The target is a DUF305 domain-containing protein from Alphaproteobacteria, and the sequence used here may be a single domain of it. The binding site is a mostly helical surface rich in methionine, with histidines among the nonpolar side chains and arginines at one end.

Target sequence: MRSRMTLLMAIGLSVSTAAIAQTDGFASAMDAAMTRMHGAMMTGYSNDPDRDFARMMIPHHQGAIDMAEIELRYGKDERLRRLAQGIIVEQRQEIAVMQGILSEGGALPRHTGPTATGHPHHGDRS

The binder is a 65-residue miniprotein with two helices.

Starting binder sequence: DALTPEERELVREFERGQRRRFRAFMERVRRGEADEAAIREFFREFFRRWFEFFAFLFRRRRRRA

The predicted pose of the binder on its target:
């Protein structure tokens, strides 16, 4: 009985601790994700607004992905989980676009060629 | 260019507001006080507020420069 009571209490404690940790873990993880996002979004500004936008929006999107992943790890509400899955997919795509822009804009003024659409001119008529 | 002290305070105030809004809304969800439409609208606005806030900072810095 004492052994089994201790095991049941340990199992019960583990279940209660896991449930409490899941609740505290969710809130704590969300706070940490917001803190990371905030710090990463506080980059310096330059004279290039396109680079400034991308450098700020990448960590914003990563923060949204982190929060969505935390929901999928801890959350049970299917509506929130569906929203979280959409956030992850869409925001990863946008991060890739912005990372591409930063790699070109930082090293080259206009990518390796004309615009991707074949827009060759900055003519005065445009 | 690093953020000015004023810009850093604007960011801190914004973040405190977002944390407060997030926590309050998630409590409503836990209590069953929000339907799916309310959840989608809250998070749409929640992330849009970040985008709009930093767009404001970008416009503010362009005018200063």
């Amino acid at each position: 009985m004492r052994s089994r009571m201790t095991l049941l209490m340990a199992i019960g404690l583990s279940v209660s601790t896991a449930a409490i940790a899941q609740t505290d873990g969710f809130a704590s993880a969300m706070d940490a994700a917001m803190t990371r996002m905030h710090g990463a979004m506080m980059t310096g500004y330059s004279n290039d607004p396109d680079r400034d936008f991308a450098r700020m929006m990448i960590p914003h999107h990563q923060g949204a992905i982190d929060m969505a992943e935390i929901e999928l790890r801890y959350g049970k509400d299917e509506r929130l989980r569906r929203l979280a899955q959409g956030i992850i997919v869409e925001q990863r795509q946008e991060i890739a676009v912005m990372q591409g822009i930063l790699s070109e804009g930082g090293a080259l003024p206009r990518h390796t060629g004309p615009t991707a659409t074949g827009h060759p001119h900055h003519g005065d008529r445009s | 260019d690093a953020l000015t002290p004023e810009e850093r305070e604007l960011v801190r105030e914004f973040e405190r507001g977002q944390r407060r809004r997030f926590r309050a809304f998630m409590e409503r969800v836990r209590r069953g006080e929000a339907d799916e439409a309310a959840i989608r609208e809250f998070f749409r606005e929640f992330f849009r507020r970040w985008f709009e806030f930093f767009a404001f900072l970008f416009r503010r810095r362009r005018r200063r420069a």

Every structure here is computed, and every effect on binding is a prediction rather than a measurement. Each variant is made from, and compared with, the best design so far, called the parent sequence. Changes always refer to binder residues.

## Variant 1: R19Y/E36D

Binder R19, on the first helix, only grazes target D31, M34 and T35. Binder E36, on the second, lies against target R79 and forms a salt bridge with target R82. Changing both is predicted to impair binding, so the starting design remains the parent sequence. The variant cannot be placed reliably on the target, and this result alone cannot say which change is responsible.

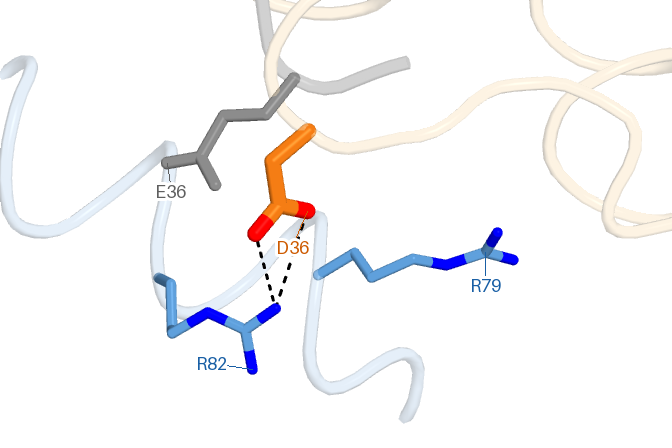
Binder change E36D beside target R79 and R82, with the old side chain gray, the new one orange and target residues blue. Each close-up shows one of several predicted models, with close polar atoms joined by dashes; some don't hold up in repeat predictions, and the text doesn't count them.

## Variant 2: E36D

Here the only change shortens the glutamate that meets target R79 and R82. This is predicted to impair binding, and no dependable pose emerges. Aspartate keeps the negative charge but has one less methylene group, so the salt bridge may need glutamate's reach as well as its charge.

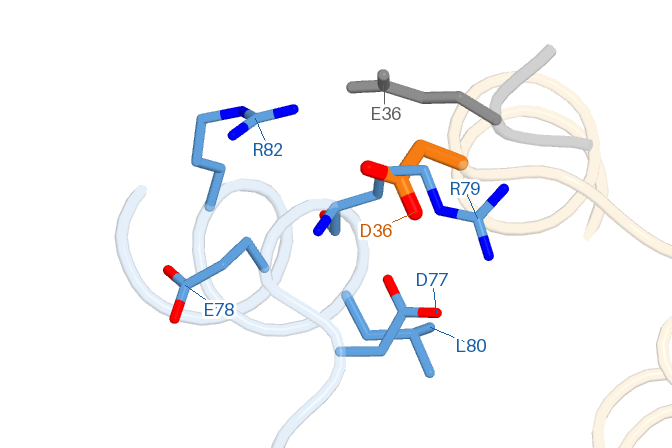
E36D, overlaid on the parent's pose, near target R79, L80 and R82.

## Variant 3: F22I

Binder F22 rests against target F26 and M30. Isoleucine in its place is predicted to impair binding and leaves the binder's position uncertain. Both residues are hydrophobic, but a smaller, branched side chain probably cannot cover this patch as a broad aromatic ring does.

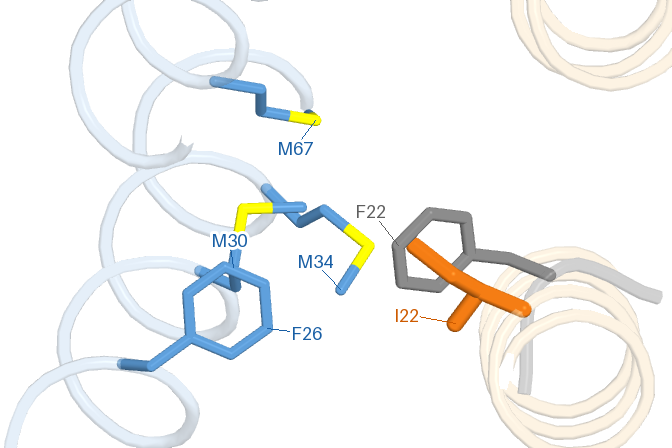
F22I among target F26, M30, M34 and M67.

## Variant 4: F22Q/F58A

Two binder rings are replaced: F22, which contacts target F26 and M30, and F58, which contacts target Y45, D52 and M56. The pair is predicted to impair binding. There is no trustworthy pose to inspect. Loss of buried nonpolar surface is a plausible cause, although the effect of F58A cannot be separated from that of F22Q.

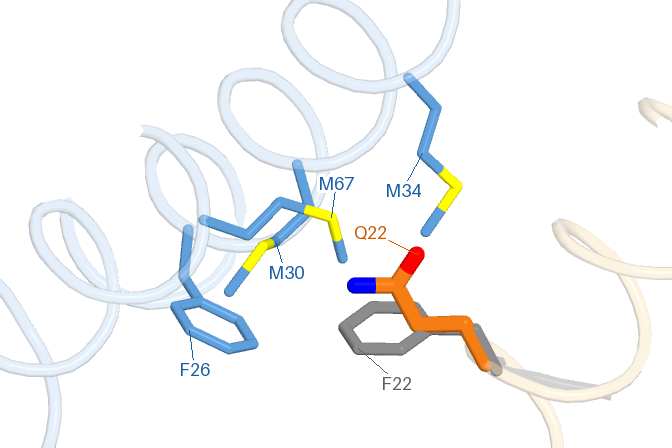
F22Q, superimposed on the parent's pose, with target F26, M30, M34 and M67.

## Variant 5: R19Y

Tyrosine now replaces the arginine that brushes target D31, M34 and T35, with nothing else altered. The change is predicted to impair binding, and its new contacts are unresolved. Each half of variant 1 is therefore unfavorable on its own. A flexible, positive side chain may suit the neighborhood of acidic target D31 better than a stiff, neutral ring.

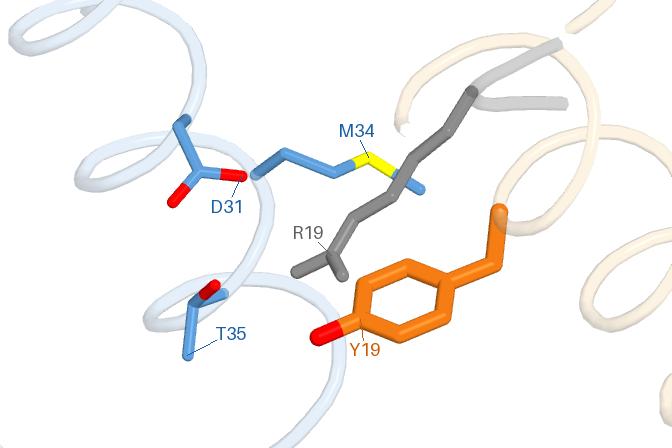
R19Y facing target D31, M34 and T35.

## Variant 6: L3I

Binder L3, in the N-terminal loop, leans on target M42. Exchanging it for its isomer is predicted to leave binding about the same. Isoleucine touches the same methionine, suggesting that this contact tolerates different nonpolar shapes. The change is not carried forward.

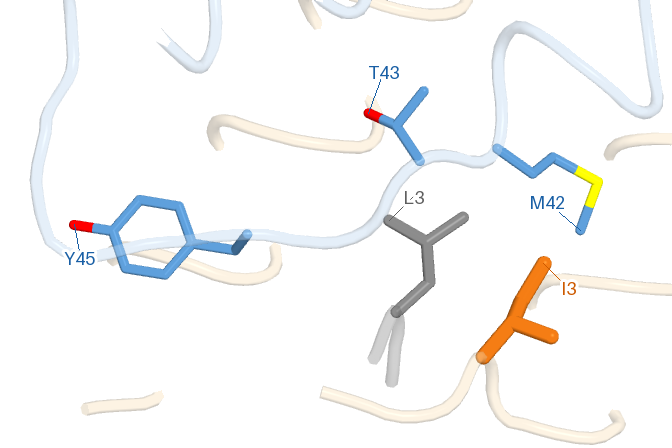
L3I near target M42, T43 and Y45.

## Variant 7: I39E

Binder I39, on the second helix, sits against target R79 and L80. A glutamate here is predicted to impair binding, with no well-defined complex. The nearby arginine might seem to invite an acid, but arginine also has a hydrocarbon stem. Together with the leucine, it probably offers a nonpolar surface on which burying a charge is costly.

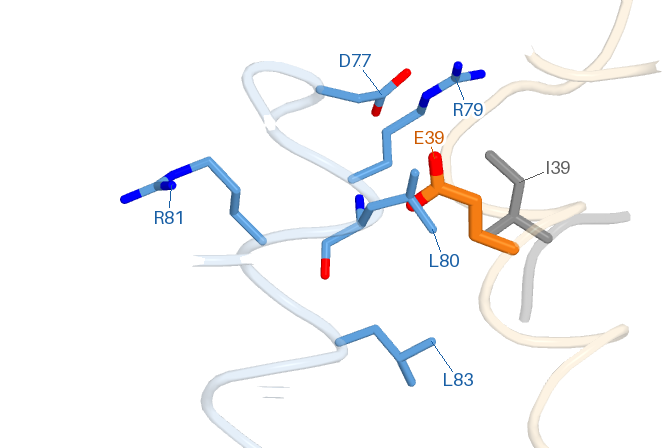
I39E, overlaid on the parent's pose, beside target R79, L80 and L83.

## Variant 8: F46A

The ring of binder F46 contacts target M67. Trimming it to a methyl group is predicted to impair binding. The resulting pose is uncertain, but methionine generally packs well against aromatic rings, and alanine would likely leave that space unfilled.

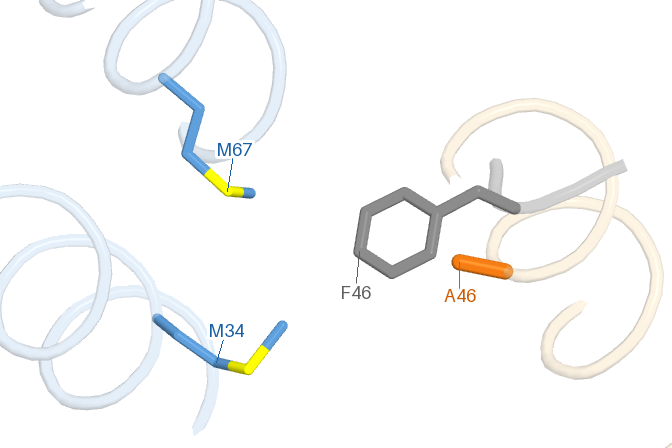
F46A with target M34 and M67.

## Variant 9: L57G

Binder L57 lies on the second helix and has no consistent contact with the target. With glycine there, predicted binding is about unchanged, and the parent sequence stays. That fits a side chain contributing little to the interface. However, the variant has no reliable pose and glycine tends to destabilize helices, so this is weak evidence that the position is freely changeable.

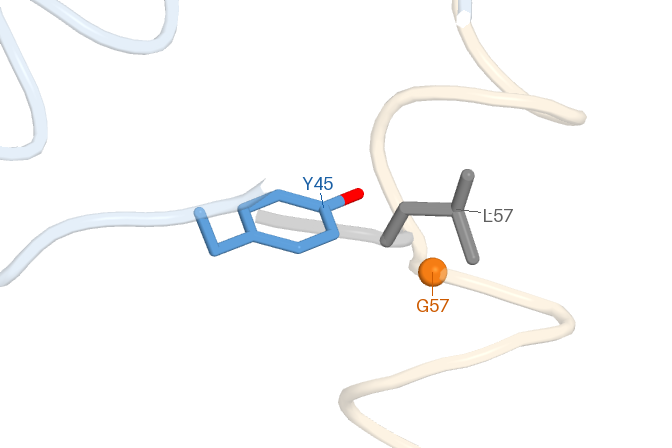
L57G shown with target Y45.

## Variant 10: W50D

Binder W50 lies against target M34, M37 and H60. Replacing this large aromatic residue with a small acid is predicted to improve binding, and the variant becomes the parent sequence.

The new D50 touches target H38 and hydrogen-bonds to it, while binder F46 gains contact with target M34. Histidine can donate a hydrogen bond to a carboxylate, so this spot may suit a compact polar partner despite the surrounding methionines. Removing the bulky indole may also let neighboring side chains settle closer.

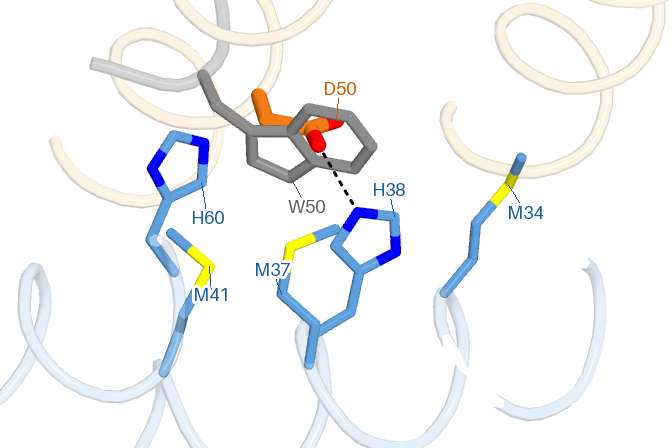
W50D among target M34, M37, H38, M41 and H60.

## Variant 11: E36A/D50F

Two binder acids become nonpolar: E36, which pairs with target R82, and D50, which hydrogen-bonds to target H38. Together the changes are predicted to impair binding severely, and the binder finds no convincing placement. Neither new side chain can make its predecessor's polar interaction. That probably explains the loss, though the share of each change is unknown.

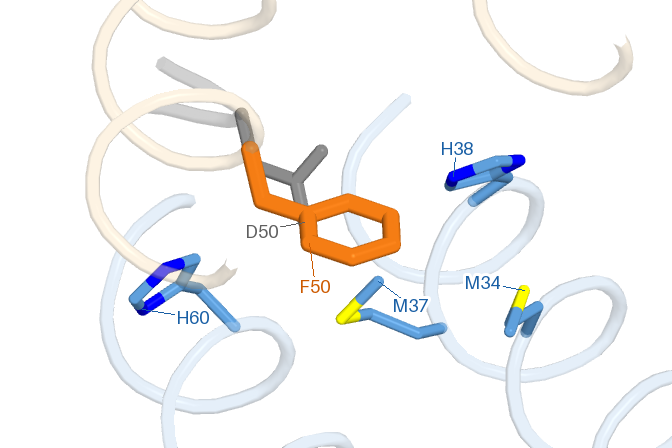
D50F beside target M34, M37, H38 and H60.

## Variant 12: A34G

Binder A34, in the loop between the helices, hydrogen-bonds to target R79 through its backbone. Glycine is predicted to make no appreciable difference to binding and is not kept. The hydrogen bond persists, as is reasonable for an interaction that does not use the side chain.

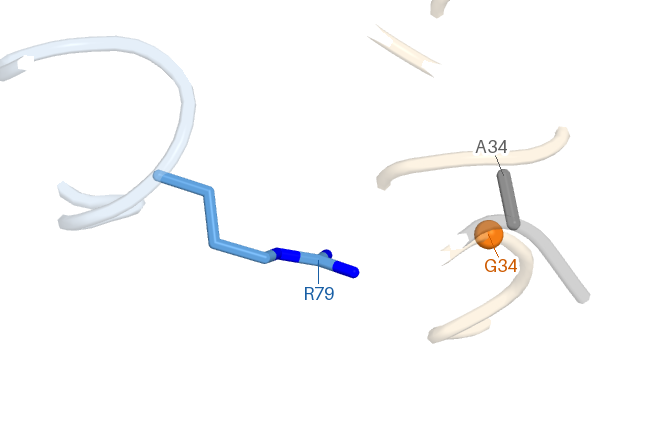
A34G next to target R79.

## Variant 13: E15Q/D50F

Binder E15 and D50 approach target H38 from different helices, and both hydrogen-bond to it. Replacing them with glutamine and phenylalanine is predicted to impair binding greatly. No pose is dependable, but stripping both acids from around this histidine is a likely cause. D50F is shared with variant 11, which makes it a suspect, although neither variant isolates it.

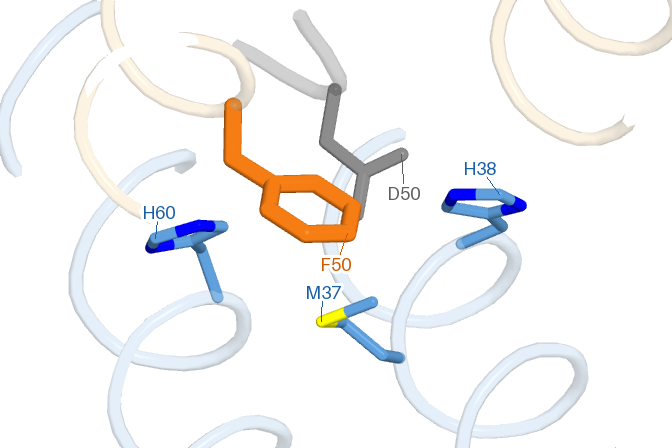
D50F with target M37, H38 and H60.

## Variant 14: F54Y

In the current parent sequence, binder F54 nestles against target H38, M41 and M42. Adding a hydroxyl to its ring is predicted to impair binding. Tyrosine keeps the same neighbors, and binder R62 even gains a hydrogen bond to target Y45, so the contacts do not explain the result. One possibility is that the hydroxyl is poorly accommodated among the methionines.

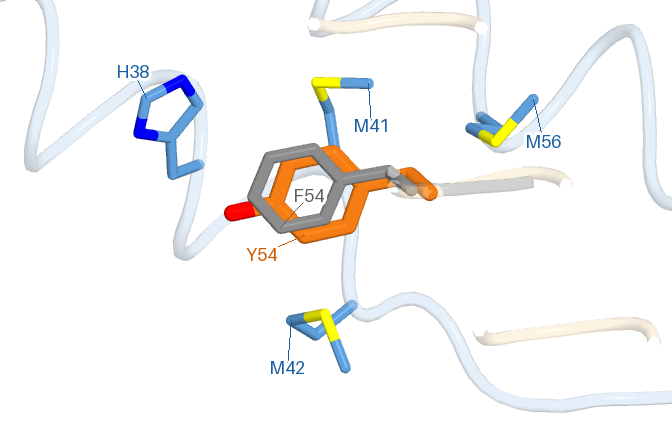
F54Y against target H38, M41, M42 and M56.

## Variant 15: F51A/R61Q

Binder F51 contacts target F53, M56 and M57, while binder R61 rests on target Y45. Shrinking both side chains is predicted to improve binding, and both changes enter the parent sequence.

Binder A51 retains only the contact with target M57, and Q61 just skims target Y45. Meanwhile, binder D50 gains a hydrogen bond to target H60. Less bulk may let the helix sit so that the aspartate reaches both histidines, but neither change can be credited individually.

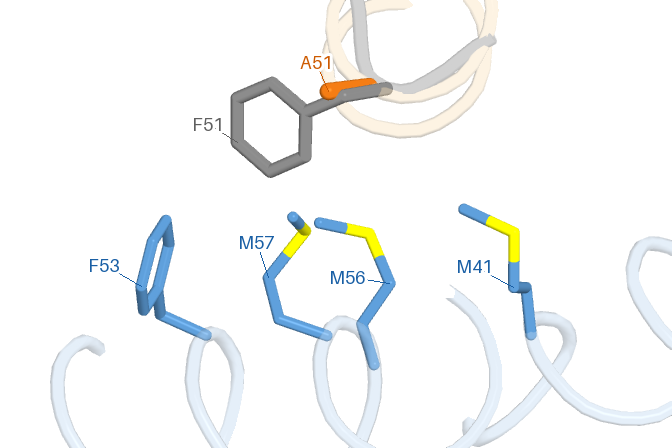
F51A near target M41, F53, M56 and M57.

## Variant 16: R19K

Binder R19 now lies against target D31 and hydrogen-bonds to target T35. Lysine at this position is predicted to improve binding and is carried forward. It preserves both interactions and adds contact with target M34, although binder D50 loses its packing against target H38. Unlike the tyrosine tried earlier, lysine stays positive and flexible, and its slimmer end may fit here more easily than arginine's.

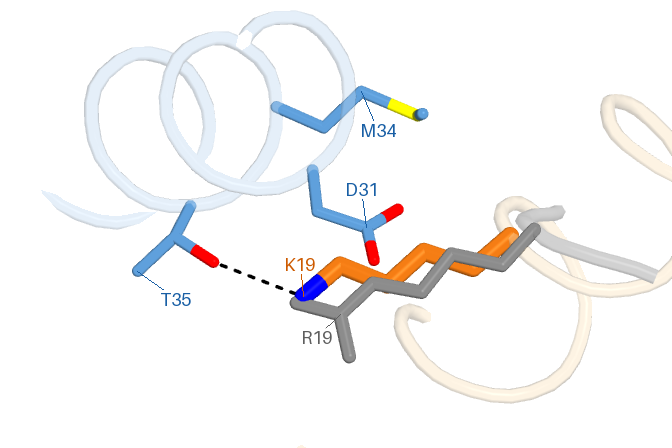
R19K facing target D31, M34 and T35.

## Variant 17: D50Q

Binder D50, hydrogen-bonded to target H38 and H60, becomes a longer, neutral glutamine. This single change is predicted to impair binding sharply.

Q50 touches target M37 and H60 and still hydrogen-bonds to target H38, but the bond to H60 is gone. Binder E15 also loses its hydrogen bond to target H38. Polarity alone thus seems insufficient. A preference for a short, negatively charged side chain would fit the results with tryptophan, phenylalanine and glutamine alike, though they do not separate size from charge.

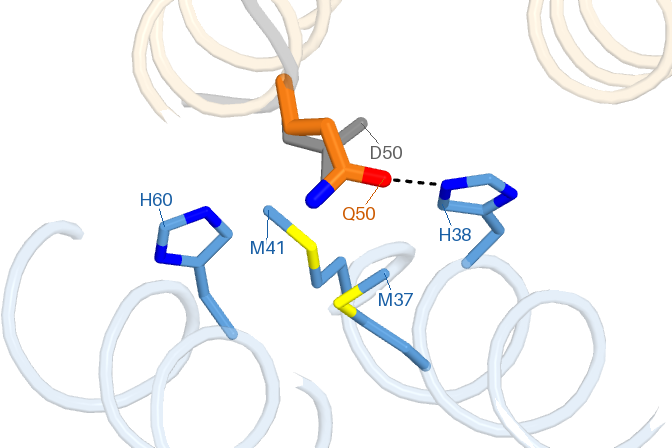
D50Q among target M37, H38, M41 and H60.

## Variant 18: D1M/L3P

At the binder's N-terminus, D1 has no lasting target contact and L3 touches target M42. Changing them to methionine and proline is predicted to improve binding, giving a new parent sequence.

Binder M1 lightly brushes target G44 and Y45, and P3 stays on target M42. Binder F54 regains contact with that methionine, while binder E15 loses a hydrogen bond to the backbone of target T35. These shifts offer no clear explanation. Proline may stiffen the loop, or methionine may suit the nearby surface better than an acid, but the effects are not separated.

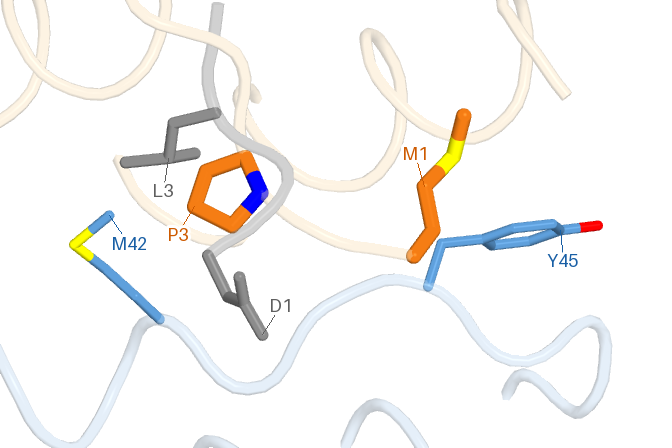
L3P and D1M near target M42 and Y45.

## Variant 19: V11I/D35L

Binder V11, on the first helix, contacts target M42, and binder D35, in the connecting loop, scarcely reaches target R79. The two changes are predicted to impair binding, so the parent sequence stands. Both new residues keep the old contacts, but binder E15 loses its hydrogen bond to target H38 and binder F58 loses contact with target T43. Either change may have shifted the way the binder sits.

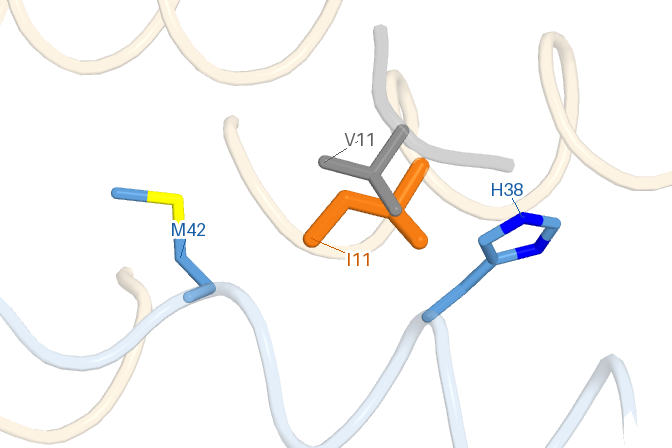
V11I beside target H38 and M42.

## The resulting design

The best design is variant 18, which carries D1M/L3P/R19K/W50D/F51A/R61Q. Together these changes are predicted to improve binding greatly over the starting design, and the interface is modelled with confidence.

Final binder sequence: MAPTPEERELVREFERGQKRRFRAFMERVRRGEADEAAIREFFREFFRRDAEFFAFLFRRQRRRA

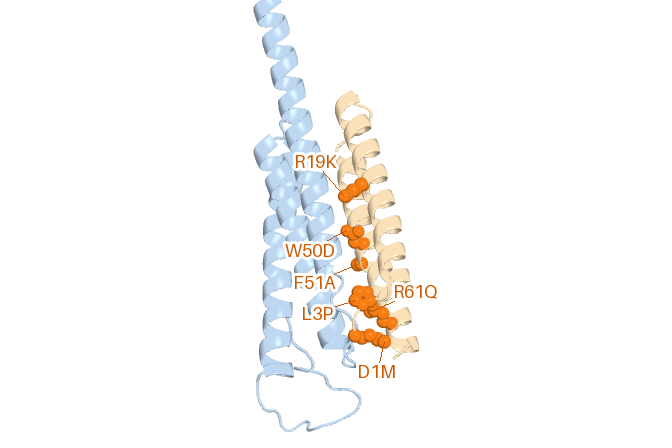
The whole final complex, with the target pale blue, the binder pale orange and side chains that differ from the start as orange spheres.

## What this target wants from a binder

The predictions favor a broad hydrophobic face with acids placed at the target's histidines. The clearest preference is for aspartate at binder position 50, where it hydrogen-bonds to target H38 and H60. Binder E15 also engages target H38, though it is never changed alone.

Around this polar center, phenylalanine is favored at binder positions 22, 46 and 54, which between them cover target F26 and much of the methionine-rich surface. Binder F43, F47 and F58 extend that face in the model, but their individual importance is untested.

Toward the edges, the predictions favor lysine at binder position 19, beside target D31 and T35, a nonpolar residue at 39, against target R79 and L80, and glutamate at 36, long enough to reach target R82. Binder A51 with Q61, and M1 with P3, are supported only as pairs.

They argue against glutamine or aromatic bulk at binder position 50, removing the rings at 22 or 46, tyrosine at 19 or 54, an acid at 39 and a shorter acid at 36. Hydrophobic bulk is not favored everywhere on this surface: near the histidines, a small, well-placed acid is predicted to bind better than a large ring.